# Mutations in an antibody Fv modelled against a Pseudomonas putida AraC/XylS-type domain

An arginine on one helix of the target, met by both the heavy and light chains of the starting antibody, is the most distinctive residue of this site. The target is an HTH araC/xylS-type domain-containing protein from Pseudomonas putida, and the site is largely helical and rich in basic side chains. All structures and effects described here are predictions from a structural model, and none has been verified by experiment.

Target sequence: MSLSLQGRLSRSRERLVKRLILDRLASGIEVQALADACYLSRSHFSRAFKRSTGVAPQLWIQQQRIVRARKLLRGSDLSLSQIALECGFCDQAHFCRSFARAVGDTPLGWRAGS

Starting Fv: VH: QVQLKESGPGLVAPSQSLSITCTVSGFSLSSYIVHWVRQPPGKGLEWLGVIYKRGKAFYNSALMSRVSISKDNSKSQVFLKMKSLQTDDTAMYYCARETDDSDTVSEAMDYWGQGTSVTVSS VL: QAVVTQESALTTSPGETVTLTCRSSTGAVAGGHYANWVQEKPDHLFTGLIGGANNRLPGVPARFSGSLIGDKAALTITGAQTEDEAIYFCALLYSHYWVFGGGTKLTVL

Predicted structure:
Amino acid sequence: MSLSLQGRLSRSRERLVKRLILDRLASGIEVQALADACYLSRSHFSRAFKRSTGVAPQLWIQQQRIVRARKLLRGSDLSLSQIALECGFCDQAHFCRSFARAVGDTPLGWRAGS
Amino acid sequence: QVQLKESGPGLVAPSQSLSITCTVSGFSLSSYIVHWVRQPPGKGLEWLGVIYKRGKAFYNSALMSRVSISKDNSKSQVFLKMKSLQTDDTAMYYCARETDDSDTVSEAMDYWGQGTSVTVSS
Amino acid sequence: QAVVTQESALTTSPGETVTLTCRSSTGAVAGGHYANWVQEKPDHLFTGLIGGANNRLPGVPARFSGSLIGDKAALTITGAQTEDEAIYFCALLYSHYWVFGGGTKLTVL
């Protein structure tokens, strides 16, 4: 019996919370609200989410902001300030710093491909 | 049911050009990103490039002077073109779909075609 | 260009836990490399397993998990099954381009 499978979110709860995060990425979503949607305490939800995904909920949310930003940079003509808003960054400066740290290139460098 | 299928020439002479078509079904090319990957005989996989939803393509820098990726959304087709082929371009060539934002998994090559064999020989 | 290194072969038994690793020539594998794991079964059947280092794709059995361990990306199979005998590739994103490892042949005896 592997203990690594115990304490995970059910597949339906995992899909639900990931959908909520993605749908509310721009407006923001609090970890407490995700836990409430699963009828779990915040601490229980955070542990179960981490066992299911390998990372804490807030880190997973930040990873999705960067993913969305990378796709918008190459899939649209949106400005950096518009992308920052669409992805839930508080402003363009915060977006640019977070992006460079996560991706290893500036947003404009990523958009250009070189 | 998501499917990708590659179709290519099989045999190509050195210095000539290659055209491979990836025909997709079960999803829209306007909503998904597609990658091209090849596998030389007895070797691992080599990423060739990617085409984004609106048709912008990006390439492996080692190959970018020889590789072109385009698509036709209405025909559900993605195209790989390579020029100036040499014998070391012999490989299985694959197209692979990347997950969309509507999927709950970030940036993964989830579905792959069965590949098409290309041999570069005189 | 960066090099991604994997074990060439590993052997396990049904019910055992096995971990495959993926190392970057440029240093530690981080979240920004968005490690992917892909399974190849006979006759060139490729299927995605993991994206973003730790996100299991829909339909992938729960025994597969991805993580970052030390300086490497890792794929762990908890309770390996005979059907898991396959070649496993990892891929790492280096800013704008993906680099695949050489693949690990997993034998389940």

Numbering is sequential along each chain and follows no antibody scheme. Residues labelled heavy or light belong to the binder, and all others to the target. Each mutant is built on and compared with the parent, the best design up to that point.

## 1. Heavy Y52H

Heavy Tyr52, in CDR-H2, lies against that arginine, Arg74, and hydrogen-bonds to it. In this binder, Y52H is predicted to reduce binding sharply, and the parent is kept. The mutant cannot be placed reliably on the target. Histidine is shorter than tyrosine and may be unable to supply both the packing and the hydrogen bond.

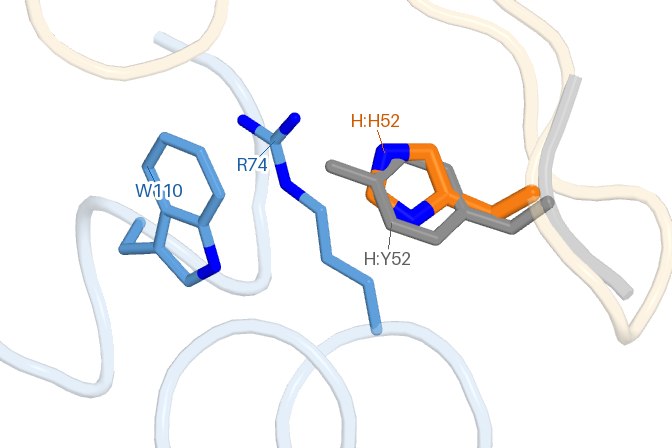
Heavy Y52H, laid onto the parent's pose near Arg74 and Trp110, with the old side chain gray, the new one orange and target residues blue. In every panel, a dashed line is a polar contact in that particular model; the discussion ignores those that don't recur across predictions.

## 2. Heavy F58H

Heavy Phe58, also in CDR-H2, rests on Arg74 and Gly113. Set against the parent, the F58H mutant is predicted to be a roughly equivalent binder, and it is not adopted. Heavy His58 still lies against Arg74 and adds a hydrogen bond to its backbone, but the pose shifts. Among other changes, heavy Lys56 trades its bond to the Arg111 backbone for a salt bridge with Asp77, and light His96 loses its bond to Arg74. The gains and losses appear to cancel.

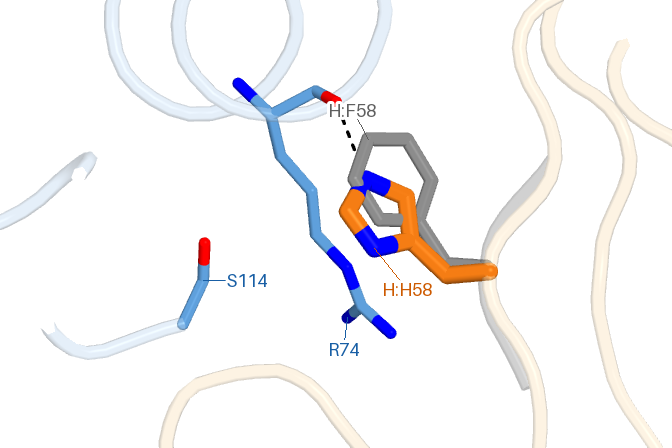
Heavy F58H beside Arg74 and Ser114, with the parent laid onto the new pose.

## 3. Heavy Y52E

This mutation puts an acid in place of heavy Tyr52, the packing and hydrogen-bonding partner of Arg74. Y52E likely makes the modelled binder looser than the parent, which is retained. The glutamate contacts Arg74 and forms a salt bridge with it. Elsewhere, heavy Ser106 gains a hydrogen bond to Gln64, while light His96 loses one to Asp105. Charge pairing seems a poor substitute for a broad ring against the flat guanidinium group.

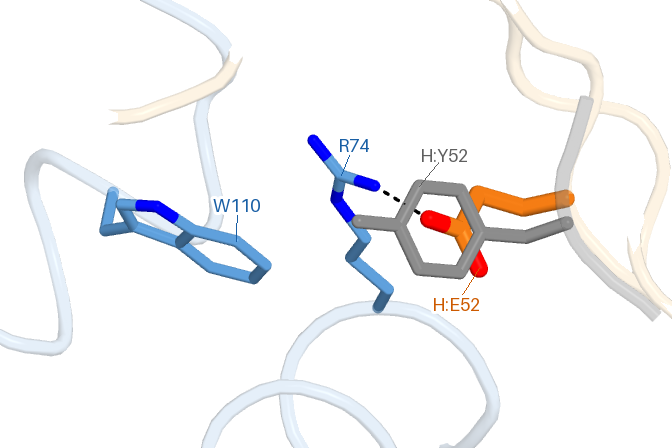
Heavy Y52E with Arg74 and Trp110.

## 4. Heavy S102D

Heavy Ser102, in CDR-H3, hydrogen-bonds to Arg19 through its backbone. Per the model, S102D probably leaves recognition of the target intact, and the parent stands. Aspartate keeps the same bond and forms no salt bridge. A main-chain contact depends little on the side chain, which may explain the tolerance.

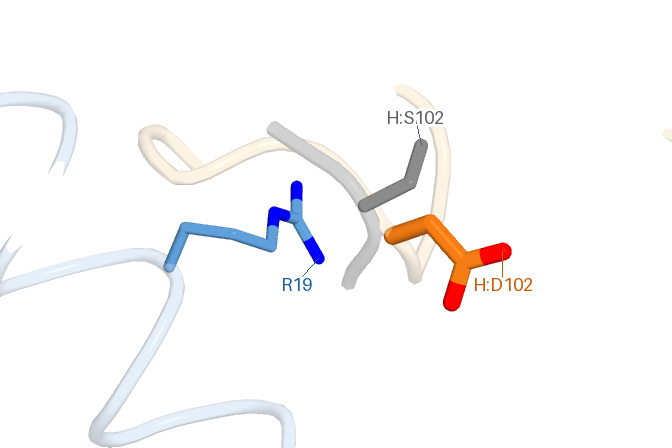
Heavy S102D beside Arg19.

## 5. Heavy K56W

Heavy Lys56, in CDR-H2, donates a hydrogen bond to the Arg111 backbone. If K56W is introduced, binding is expected to weaken greatly, so the lysine stays. The model finds no dependable arrangement for the complex. A rigid, bulky indole may fit badly where a flexible amine reaches a backbone carbonyl.

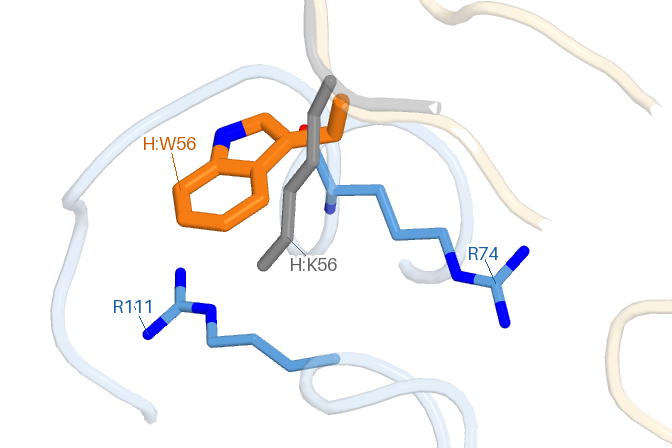
Heavy K56W, laid onto the parent's pose near Arg74 and Arg111.

## 6. Heavy Y52F/F58L/E107P

Heavy Tyr52 and Phe58 both contact Arg74, while heavy Glu107, in CDR-H3, lies against Val67 and forms a salt bridge with Arg70. The key point about Y52F/F58L/E107P is that it severely weakens the predicted interaction, and it is discarded. No trustworthy pose emerges. The mutant gives up a hydroxyl, an aromatic ring and a charge, and proline constrains the loop, so the loss cannot be assigned to one mutation.

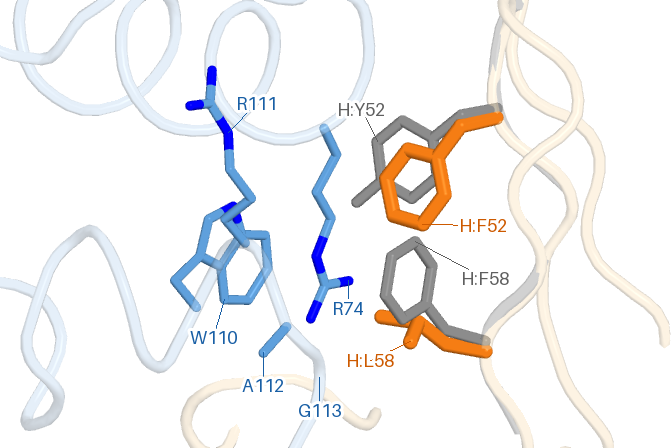
Heavy Y52F and F58L, laid onto the parent's pose near Arg74, Trp110 and Gly113.

## 7. Heavy V105L

Heavy Val105, in CDR-H3, has no consistent contact with the target. In this binder, V105L is predicted to boost binding, and the mutant becomes the parent. Leucine settles against Leu22. Its extra length probably lets it reach a hydrophobic partner on this mostly charged surface.

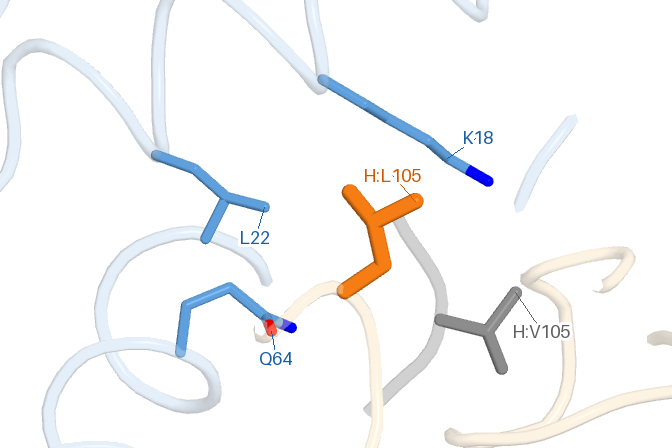
Heavy V105L with Lys18, Leu22 and Gln64.

## 8. Heavy Y52D/E107Y with light Y34N

In the new parent, heavy Tyr52 rests on Arg74, and heavy Glu107 contacts Val67 and pairs with Arg70. Light Tyr34, in CDR-L1, covers Val67 and Arg70 and hydrogen-bonds to the Gln63 backbone. Set against the parent, the Y52D/E107Y/Y34N mutant is a far weaker predicted binder and is dropped. Its placement on the target is uncertain. Disturbing the partners of both arginines is a plausible cause, although the individual effects cannot be separated.

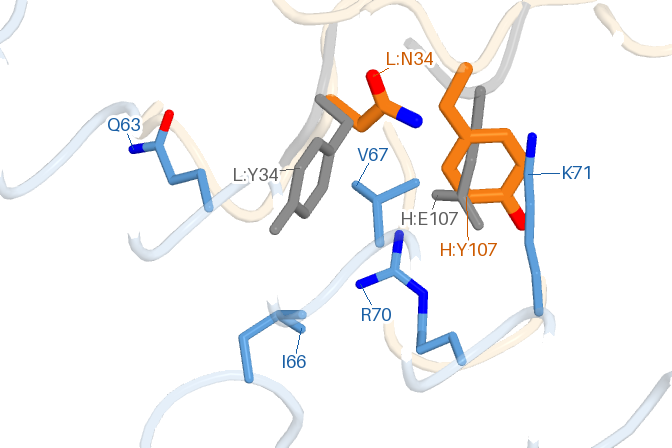
Heavy E107Y and light Y34N, laid onto the parent's pose near Gln63, Val67 and Arg70.

## 9. Light G31R

Light Gly31, in CDR-L1, only grazes Gln63. G31R likely makes the binder much looser in the model, and the parent is unchanged. The complex has no well-defined pose. Arginine brings bulk and positive charge toward an already basic target, and the loop may also need glycine's backbone freedom.

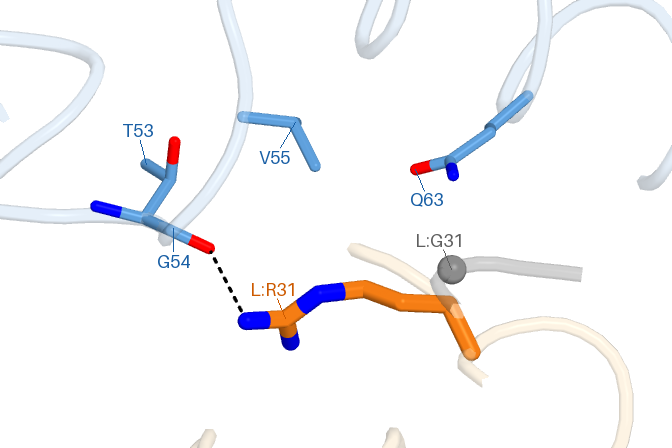
Light G31R, laid near Thr53, Gly54, Val55 and Gln63.

## 10. Light N54S

Light Asn54, in CDR-L2, hydrogen-bonds to Lys18 through both backbone and side chain. It also lies against Thr53 and bonds to that residue's backbone. Per the model, N54S probably enhances recognition of the target, and it is carried forward. Serine keeps both bonds to Lys18 and the packing on Thr53, but loses the bond to the Thr53 backbone. The contacts do not explain the gain, though a smaller polar group may fit more easily.

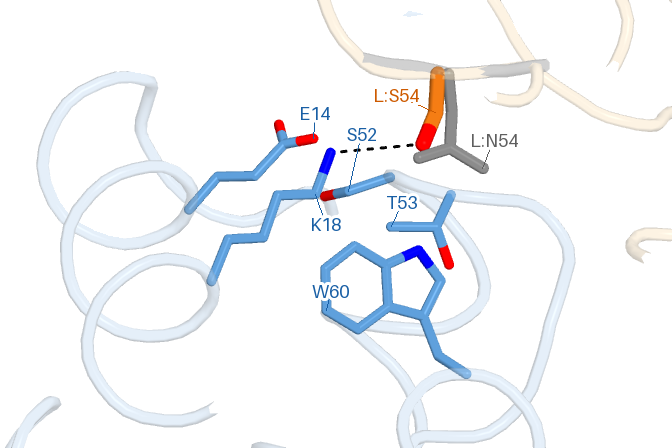
Light N54S with Lys18, Thr53 and Trp60.

## 11. Heavy T104V

Heavy Thr104, in CDR-H3, makes only glancing contact with Leu22 and Gln64 in the current parent. If T104V is introduced, binding is expected to weaken, so threonine is retained. Valine presses against Lys18 and Leu22, but heavy Leu105 loses the contact with Lys18 that it has in this parent. The two hydrophobic neighbours may compete for one small patch.

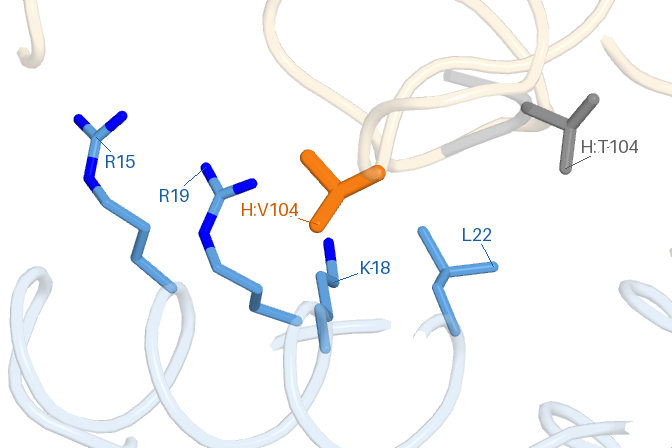
Heavy T104V near Lys18, Arg19 and Leu22, with the parent laid onto the new pose.

## 12. Light G32E

Light Gly32, in CDR-L1, just brushes Gln63. The main finding for G32E is that it greatly weakens the predicted interaction, and it is not kept. Glutamate skims Gln63 and Ala102 without finding a charged partner. These slight contacts do not account for so large a loss, which may instead reflect strain in the loop once glycine is replaced.

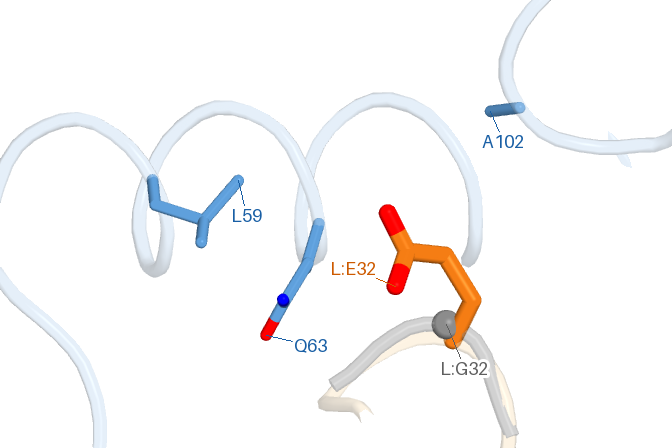
Light G32E with Leu59, Gln63 and Ala102.

## 13. Heavy Y52F/L105Y with light G32N

Heavy Tyr52 lies against Arg74, heavy Leu105 against Lys18 and Leu22, and light Gly32 at the edge of Gln63. In this binder, Y52F/L105Y/G32N is predicted to reduce binding drastically, and the parent remains. The model cannot settle on a binding mode. The missing hydroxyl, the larger ring near Leu22 and the replaced glycine could each contribute.

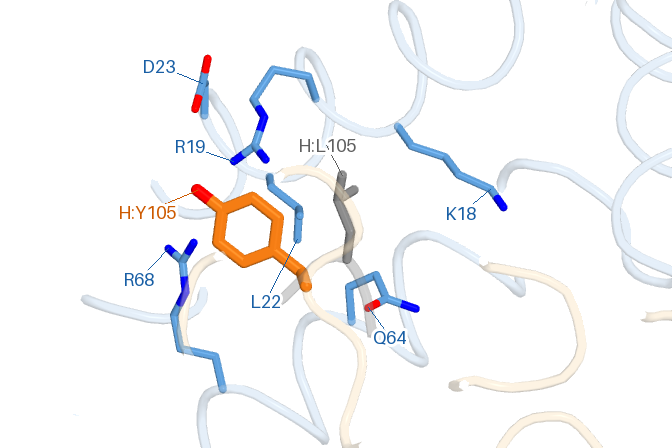
Heavy L105Y, laid onto the parent's pose near Lys18, Leu22 and Gln64.

## 14. Light Y34Q/S95Y/H96Q

Light Tyr34 covers Val67 and Arg70 and bonds to the Gln63 backbone. In CDR-L3, light Ser95 bonds to the Val103 backbone, while light His96 bonds to Arg74 and Asp105 and contacts Trp110 and Gly113. Set against the parent, the Y34Q/S95Y/H96Q mutant is a stronger predicted binder and takes its place.

Light Tyr95 spreads over Val103, Asp105 and Trp110 and hydrogen-bonds to Asp105. Light Gln96 keeps the Arg74 bond and the Trp110 contact, whereas light Gln34 only grazes Val67 and Arg70. Elsewhere, heavy Tyr52 regains its hydrogen bond to Arg74, heavy Lys56 switches from the Arg111 backbone to that of Ala112, and framework light Leu68 forms a main-chain bond with Thr53. These gains may outweigh the contacts surrendered, but no single mutation can be credited.

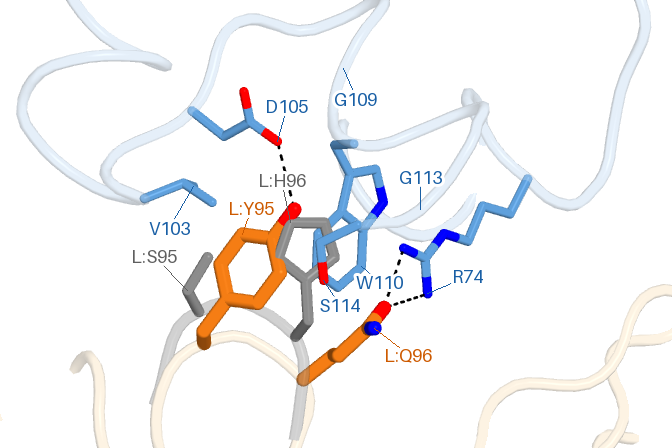
Light S95Y and H96Q with Arg74, Val103, Asp105 and Trp110.

## 15. Heavy Y52E

In this parent, heavy Tyr52 both rests on Arg74 and hydrogen-bonds to it. Y52E likely makes the modelled binder far looser, and it is rejected. Glutamate again contacts Arg74 and forms a salt bridge, and light Gln96 gains a bond to the Trp110 backbone. The loss is larger than in mutant 3, for reasons the contacts do not reveal, and again suggests that charge cannot replace the tyrosine ring.

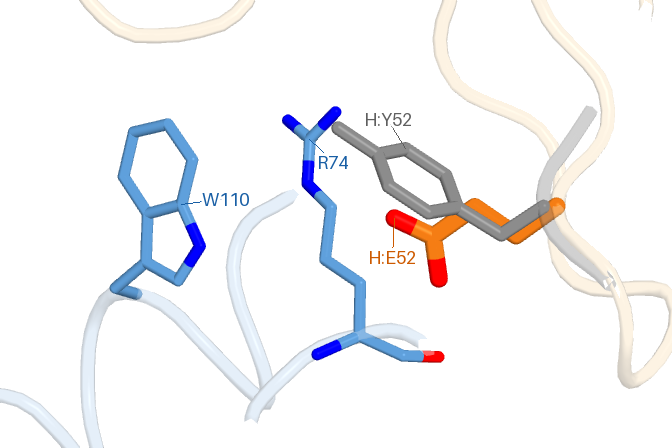
Heavy Y52E in the later parent, with Arg74 and Trp110.

## The resulting design

Mutant 14 is the best design overall, carrying heavy V105L and light Y34Q/N54S/S95Y/H96Q. Its interface is modelled with confidence, and it is predicted to bind far better than the starting Fv.

Final Fv: VH: QVQLKESGPGLVAPSQSLSITCTVSGFSLSSYIVHWVRQPPGKGLEWLGVIYKRGKAFYNSALMSRVSISKDNSKSQVFLKMKSLQTDDTAMYYCARETDDSDTLSEAMDYWGQGTSVTVSS VL: QAVVTQESALTTSPGETVTLTCRSSTGAVAGGHQANWVQEKPDHLFTGLIGGASNRLPGVPARFSGSLIGDKAALTITGAQTEDEAIYFCALLYYQYWVFGGGTKLTVL

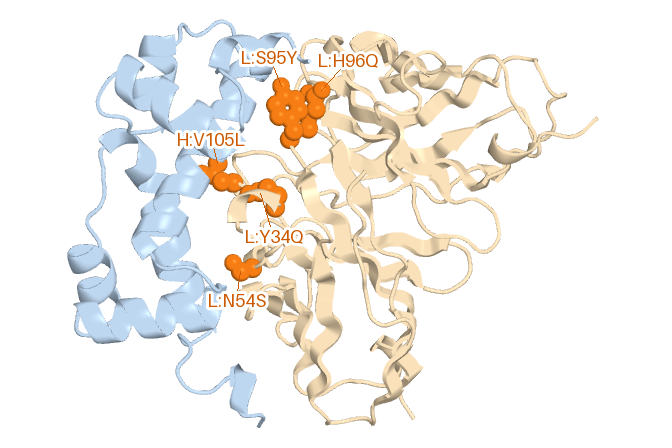
The final complex, with the target pale blue, the binder pale orange and side chains that differ from the start as orange spheres.

## What the predictions favor

Around Arg74, the predictions favor tyrosine at heavy 52, a ring at heavy 58 (phenylalanine or histidine) and a hydrogen-bonding residue at light 96. Nearby, heavy Lys56 reaches the target backbone and heavy Arg54 pairs with Asp77. CDR-H3 supplies acids, with heavy Glu98 and Asp101 meeting Lys71 and heavy Glu107 meeting Arg70, although none of these is tested alone.

Leucine at heavy 105 suits Leu22, and serine at light 54 suits Lys18 and Thr53. Tyrosine at light 95 covers Val103, Asp105 and Trp110, and is favored as part of a set with glutamines at light 34 and 96.

The predictions argue against histidine or glutamate at heavy 52, tryptophan at heavy 56, valine at heavy 104 beside heavy Leu105, and large charged replacements for light Gly31 and Gly32. Although the site is basic, no acid added on its own improves predicted binding.